Side-chain substitutions in a nanobody directed at a DUF4258 domain-containing protein

The nanobody covers a surface made of loops on its target, a DUF4258 domain-containing protein from Cystobacterineae. Aromatic rings and prolines lie there among arginines and aspartates. All structures and effects described here come from computational prediction and assessment of the interface, not from measurement.

Target sequence: MDVFFDVGPFRLTRHAKQRAVERGISLEVVRIVIRHGMPLRDERGDRYSVQGVRRPCCIPPGLWNKALGVVVPVDRYGDIPTLIRESGPKAGAGRG

Starting nanobody: EVQLLESGGGLVQPGGSLRLSCAASGRTDSIIYMGWFRQAPGKGREFVATIRWIDGSTYYGDSVKGRFTISRDNSKNTAYLQMNSLRAEDTAVYYCAALAWEDIPPGARRPSLYWGQGTQVTVSS

Numbering is sequential along each chain and follows no antibody scheme. Substitutions are always in the nanobody, and each variant is compared with the best design so far, initially the starting sequence.

The first variant changes tyrosine 33 to asparagine in CDR1 and alanine 108 to leucine in CDR3. These residues rest against the target's Pro9 and Pro39, respectively. Toward the target, the variant is predicted to be the stronger binder. Asn33 hydrogen-bonds to the backbone of target Pro9, while Leu108 reaches target Leu40 as well as Pro39. Either the polar contact or the wider hydrophobic one could explain the gain, and both substitutions are carried forward.

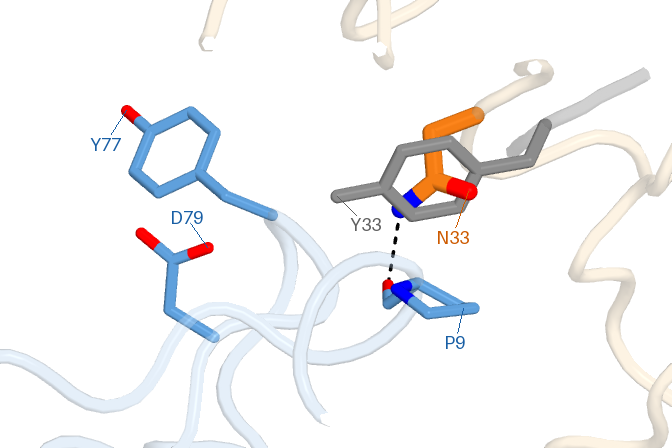
Tyrosine 33 to asparagine near target Pro9, Tyr77 and Asp79, with the old side chain gray, the new one orange and target residues blue. These views use one predicted model apiece and draw its polar contacts as dashes; the text follows the consensus of the predictions, so the two can differ.

Next come isoleucine 32 to valine in CDR1 and serine 57 to threonine in CDR2. The isoleucine grazes target Tyr77 and Gly78, and the serine grazes target Arg11. The pair probably makes no appreciable difference to predicted binding. Val32 lies against Tyr77, and Thr57 has no stable partner. These peripheral positions seem to tolerate conservative changes, and neither substitution is kept.

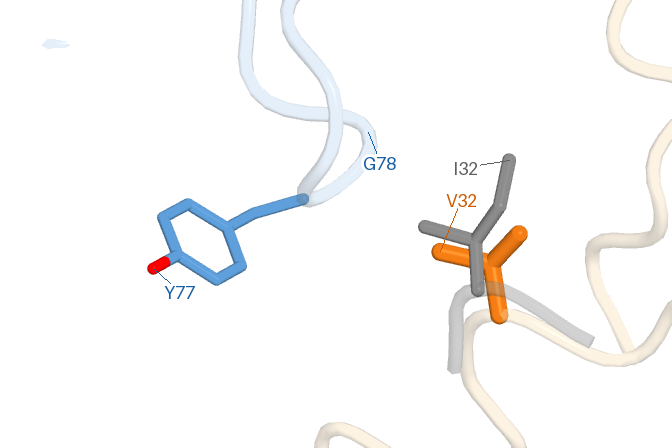
Isoleucine 32 to valine beside target Tyr77 and Gly78.

CDR3 is altered by leucine 99 to phenylalanine and glycine 107 to aspartate. Leu99 sits against target Pro9 and Phe10, and Gly107 forms a backbone hydrogen bond to target Arg41. The modelled grip is greatly loosened, and the pair is dropped. No reliable pose emerges, so new contacts cannot be assigned. The ring may fit poorly, or the loop may need glycine's flexibility.

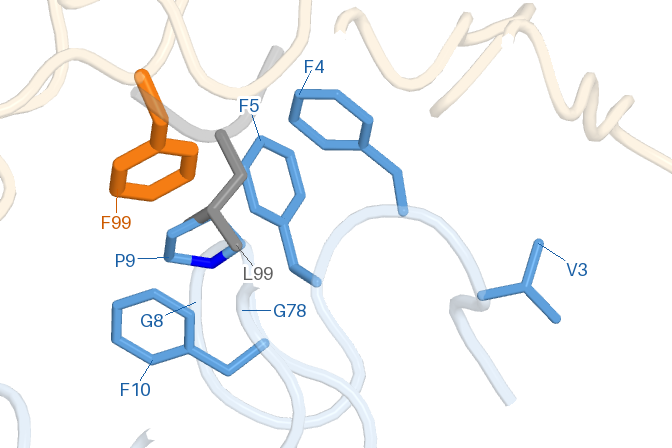
Leucine 99 to phenylalanine among target residues including Pro9, Phe10 and Gly78.

Another variant combines isoleucine 54 to leucine in CDR2 with arginine 109 to histidine in CDR3. Ile54 contacts target Tyr77. Arg109 lies near the target's like-charged Arg41, forms a salt bridge with its Asp46 and makes a backbone hydrogen bond to its Tyr48. The variant is classed as strongly affinity-reducing by prediction and is set aside. Leu54 retains the Tyr77 contact, but His109 offers only a hydrogen bond to Asp46, which the nanobody's Trp101 no longer reaches. The shorter, mostly neutral histidine is the likelier cause.

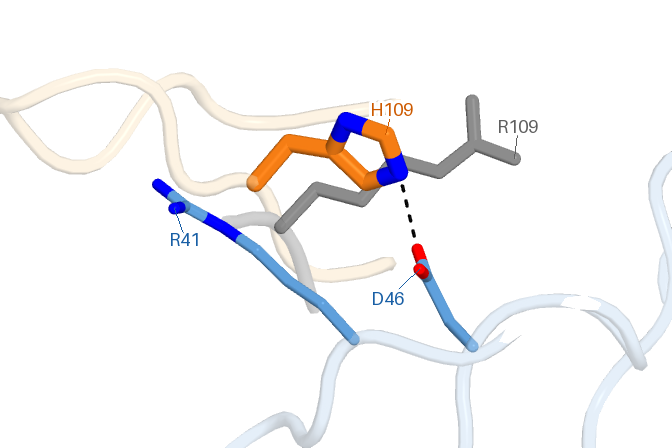
Arginine 109 to histidine near target Arg41 and Asp46.

Threonine 50 to tryptophan is then paired with isoleucine 54 to leucine, both in CDR2. Thr50 only brushes target Arg11, while Ile54 meets target Tyr77. This variant is expected to bind more strongly than the best design so far. Trp50 spreads over target Phe4, Phe5 and Pro9, and Leu54 touches both Arg76 and Tyr77. The pose shifts, and the nanobody's Asn33 moves its hydrogen bond to the backbone of Tyr77. Covering a hydrophobic patch with the large indole plausibly helps, although its share is not isolated. Both substitutions are retained.

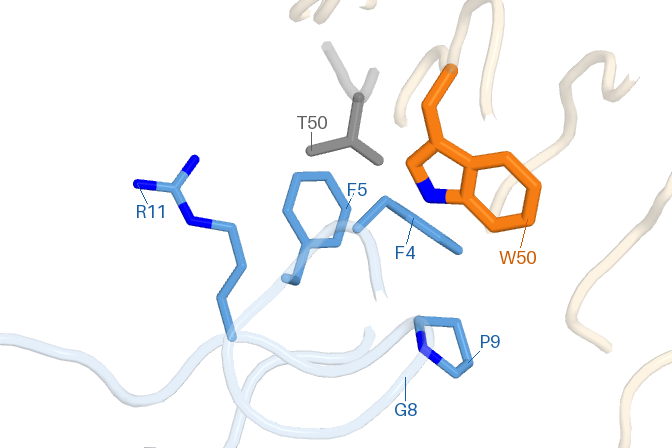
Threonine 50 to tryptophan with target Phe4, Phe5, Gly8, Pro9 and Arg11.

Isoleucine 32 to serine and tryptophan 50 to leucine replace residues that contact, respectively, target Tyr77 and the patch of Phe4, Phe5 and Pro9. Together they probably impair predicted binding severely, and they are discarded. Ser32 merely skims target Arg76, Leu50 no longer reaches Phe4, and the salt bridge from nanobody Arg109 to target Asp46 disappears. Smaller side chains at both positions may leave too little hydrophobic surface to hold the pose.

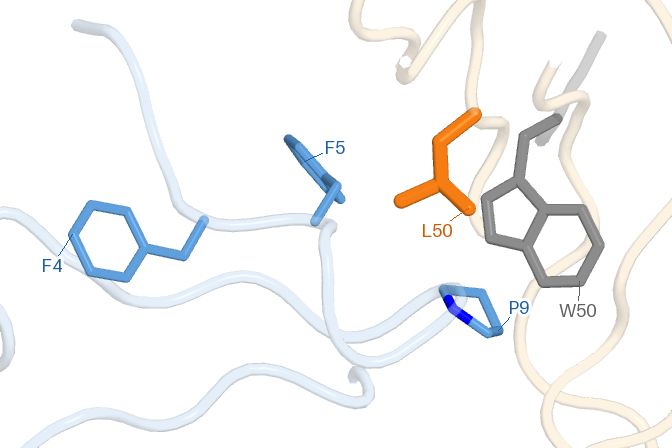
Tryptophan 50 to leucine against target Phe4, Phe5 and Pro9.

CDR3 next receives arginine 109 to lysine and proline 111 to glutamate. Arg109 engages target Asp46 and Tyr48, and Pro111 nestles among target Phe10, Tyr48 and Val74. The computed hold on the target is much weakened, and neither change is kept. The complex has no dependable pose. Placing a carboxylate in a hydrophobic niche is likely to be costly, and lysine may not reproduce the hydrogen bonding of arginine.

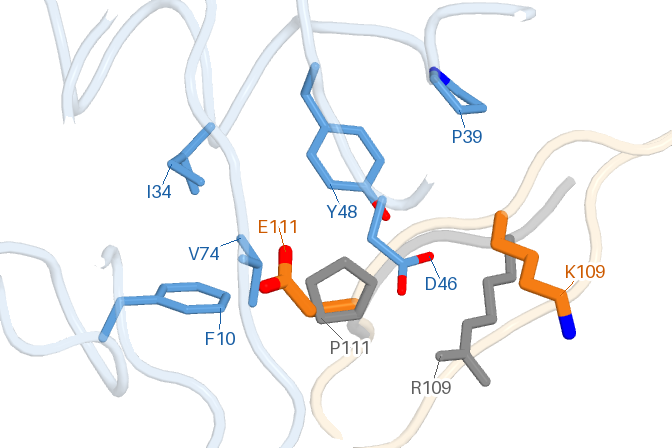
Proline 111 to glutamate and arginine 109 to lysine, laid onto the earlier design's pose near target Phe10, Asp46, Tyr48 and Val74.

Leucine 99 to isoleucine and leucine 113 to methionine also lie in CDR3. Leu99 contacts target Pro9 and Phe10, whereas Leu113 hardly reaches target Met1. The prediction marks this pair as sharply reducing affinity, and it is not adopted. No trustworthy pose is available to explain so large an effect from such mild changes, though branching close to the backbone may not suit position 99.

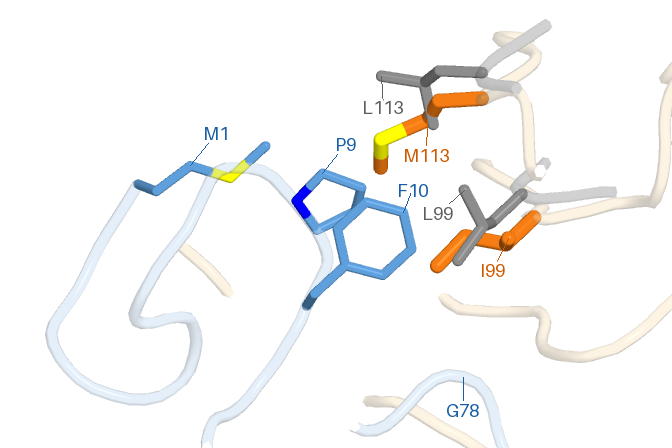
Leucine 99 to isoleucine and leucine 113 to methionine with target Met1, Pro9, Phe10 and Gly78.

A variant with arginine 52 to tryptophan in CDR2 and isoleucine 104 to glycine in CDR3 follows. Arg52 touches target Tyr77 and forms a salt bridge with Asp79, close to the target's positive Arg11. Ile104 rests on target Pro39. The variant is predicted to be the weaker binder and is not retained. Trp52 contacts target Pro9, Phe10 and Arg11 and hydrogen-bonds to the Tyr77 backbone, but the Asp79 salt bridge is gone. Gly104 makes no lasting contact, and nanobody Leu108 also leaves Pro39. These losses apparently outweigh the added aromatic surface.

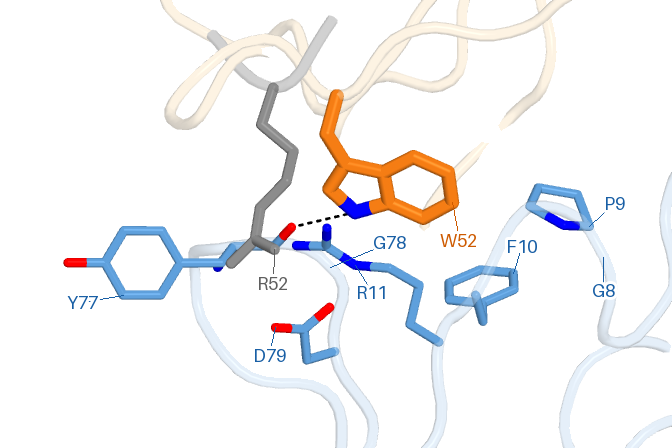
Arginine 52 to tryptophan among target residues including Pro9, Arg11, Tyr77 and Asp79.

Leucine 54 to phenylalanine and arginine 109 to methionine replace the leucine lying against target Arg76 and Tyr77 and the arginine paired with target Asp46. In the model this probably harms binding a great deal, and the pair is dropped. The pose is too uncertain to interpret. Methionine is long but uncharged, so it cannot form the salt bridge, although the bulkier Phe54 may contribute too.

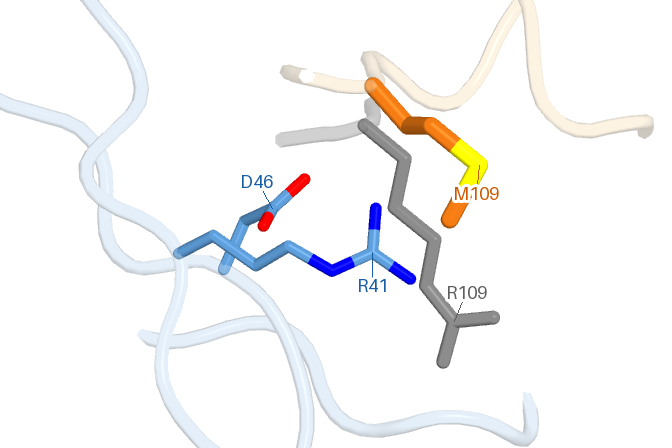
Arginine 109 to methionine beside target Arg41 and Asp46.

The nanobody is then altered by arginine 110 to isoleucine and proline 111 to tyrosine. Both original residues contact target Tyr48, and the proline also meets Phe10 and Val74. Its predicted grip is markedly loosened, so the changes are set aside. Ile110 only grazes Tyr48. Tyr111 keeps Phe10 and Tyr48 and hydrogen-bonds to target Asp46, but loses Val74. Nanobody Trp101 and Ile104 lose contacts as well, suggesting that CDR3 sits less well.

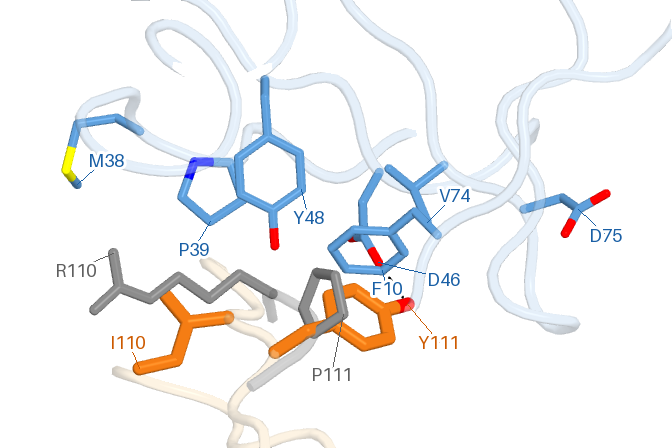
Proline 111 to tyrosine and arginine 110 to isoleucine near target Phe10, Asp46, Tyr48 and Val74.

Tyrosine 59 to aspartate in CDR2 accompanies leucine 99 to methionine. Tyr59 lies against target Phe5 and Arg11, hydrogen-bonding to the latter, and Leu99 covers target Pro9 and Phe10. The computed effect is affinity-reducing, and neither is kept. Asp59 gains a salt bridge with Arg11 but gives up Phe5, while Met99 trades Pro9 for target Gly78. The new ion pair, perhaps exposed to solvent, seems not to repay the lost hydrophobic contacts.

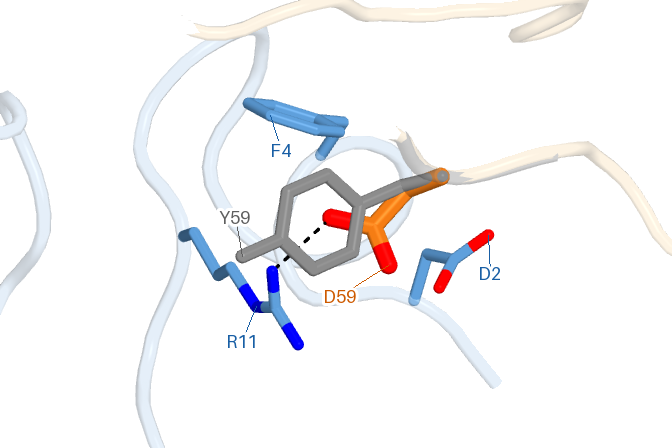
Tyrosine 59 to aspartate near target Asp2, Phe4 and Arg11, with the old nanobody laid onto the new pose.

Arginine 52 to lysine and aspartate 55 to leucine are made together in CDR2. Both original residues touch target Tyr77, and Arg52 pairs with target Asp79 while lying near Arg11. The result is predicted to be the stronger binder. Lys52 preserves the salt bridge, hydrogen-bonds to the Tyr77 backbone and is no longer close to Arg11. Leu55 presents a nonpolar side chain to Tyr77. Reduced repulsion, better hydrophobic contact or both may be responsible, and both substitutions are carried forward.

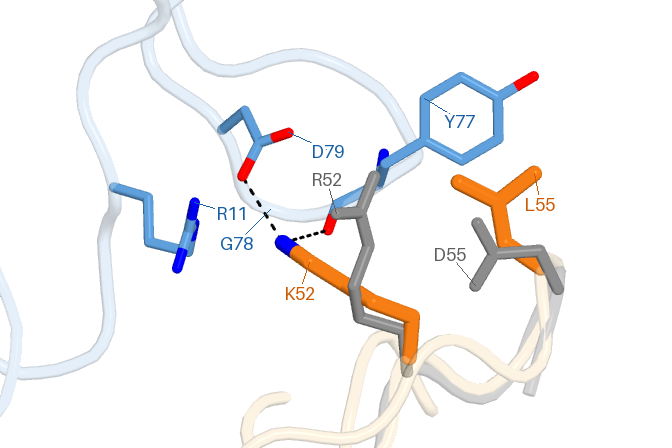
Arginine 52 to lysine and aspartate 55 to leucine with target Arg11, Tyr77, Gly78 and Asp79.

Tryptophan 101 to tyrosine and arginine 109 to lysine replace CDR3 residues that both contact target Asp46. They are expected to impair binding heavily and are discarded. Tyr101 only brushes target Asp46 and Arg76. Lys109 keeps the backbone hydrogen bond to target Tyr48 but forms no salt bridge, so positive charge alone appears insufficient here. The smaller ring at position 101 may add to the loss.

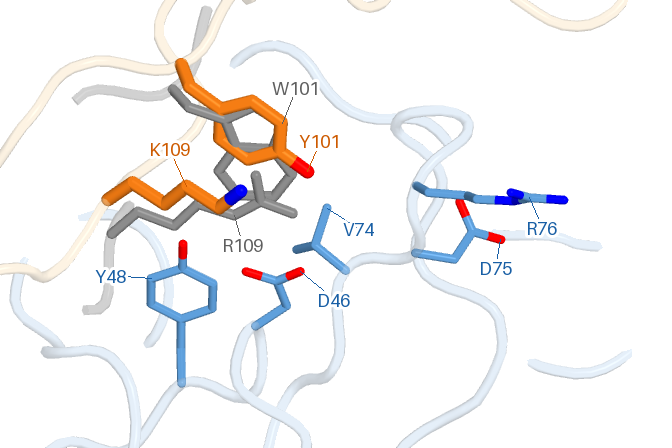
Arginine 109 to lysine and tryptophan 101 to tyrosine near target Asp46, Tyr48 and Arg76.

Leucine 54 to aspartate and proline 111 to glycine exchange the side chains facing target Arg76 and Tyr77 and the niche of Phe10, Tyr48 and Val74, respectively. The modelled hold becomes far looser, and the pair is not adopted. Asp54 finds no stable partner, not even Arg76, and Gly111 merely skims target Pro9, Phe10 and Tyr48. Both changes remove hydrophobic contact, and glycine may also make the loop less rigid.

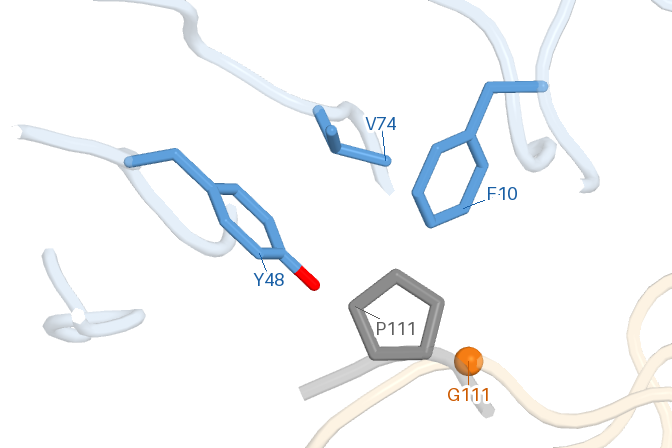
Proline 111 to glycine beside target Phe10, Tyr48 and Val74.

Asparagine 33 to serine is combined with leucine 99 to phenylalanine. Asn33 hydrogen-bonds to the backbone of target Tyr77, and Leu99 lies against target Pro9 and Phe10. Predicted affinity is greatly reduced, and neither change is kept. Ser33 loses the hydrogen bond and only grazes Pro9. Phe99 keeps the leucine's partners, but nanobody Leu54, Tyr59 and Pro111 all lose contacts. Serine may be too short, or the ring may displace its surroundings.

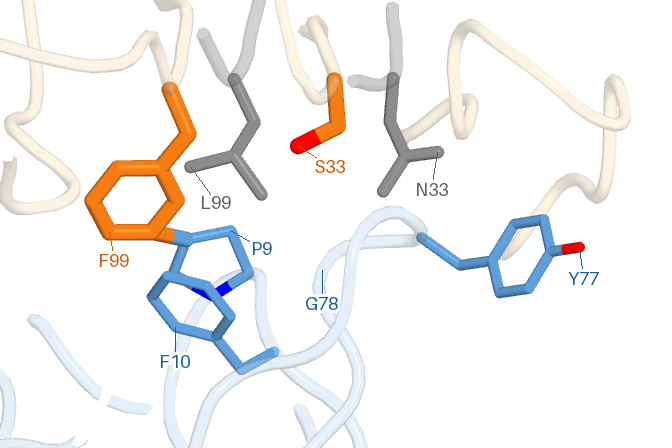
Leucine 99 to phenylalanine and asparagine 33 to serine with target Pro9, Phe10, Tyr77 and Gly78.

The best design overall carries Asn33, Trp50, Lys52, Leu54, Leu55 and Leu108. It is predicted to bind far better than the starting nanobody, and its interface is modelled with confidence.

Final nanobody: EVQLLESGGGLVQPGGSLRLSCAASGRTDSIINMGWFRQAPGKGREFVAWIKWLLGSTYYGDSVKGRFTISRDNSKNTAYLQMNSLRAEDTAVYYCAALAWEDIPPGLRRPSLYWGQGTQVTVSS

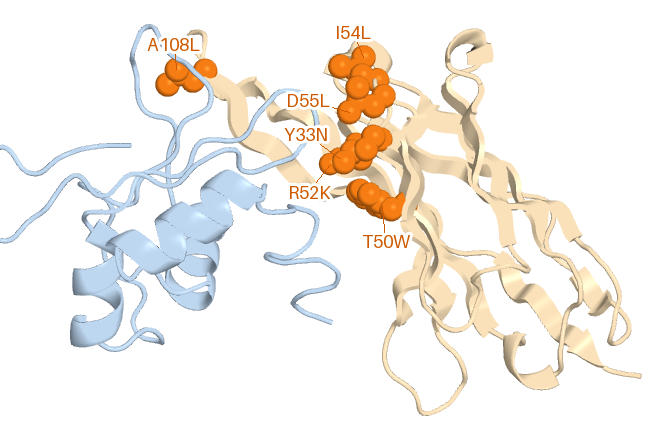
The whole final complex, with the target pale blue, the nanobody pale orange and side chains that differ from the start as orange spheres.

The predictions favor broad hydrophobic cover with well-placed polar anchors, although the paired substitutions leave individual contributions uncertain. The target's Phe4, Phe5 and Pro9 suit a large aromatic at nanobody position 50, supported by Phe37, Phe47 and Tyr59. Target Tyr77 suits aliphatic side chains at 32, 54 and 55, with Asn33 and Lys52 bonding to its backbone and Lys52 also pairing with target Asp79. In CDR3, the favored residues are Leu99 against target Pro9 and Phe10, Ile104 and Leu108 over target Pro39, Trp101 and Arg109 at target Asp46, and Pro111 among target Phe10, Tyr48 and Val74.

Every variant that replaces nanobody Leu99, Arg109 or Pro111 fares worse in prediction, even with a close chemical relative at 99 or 109. The predictions also argue against shrinking the hydrophobic side chains at 50 and 104, or placing acidic residues at 54, 59 and 111 at the expense of nonpolar contact.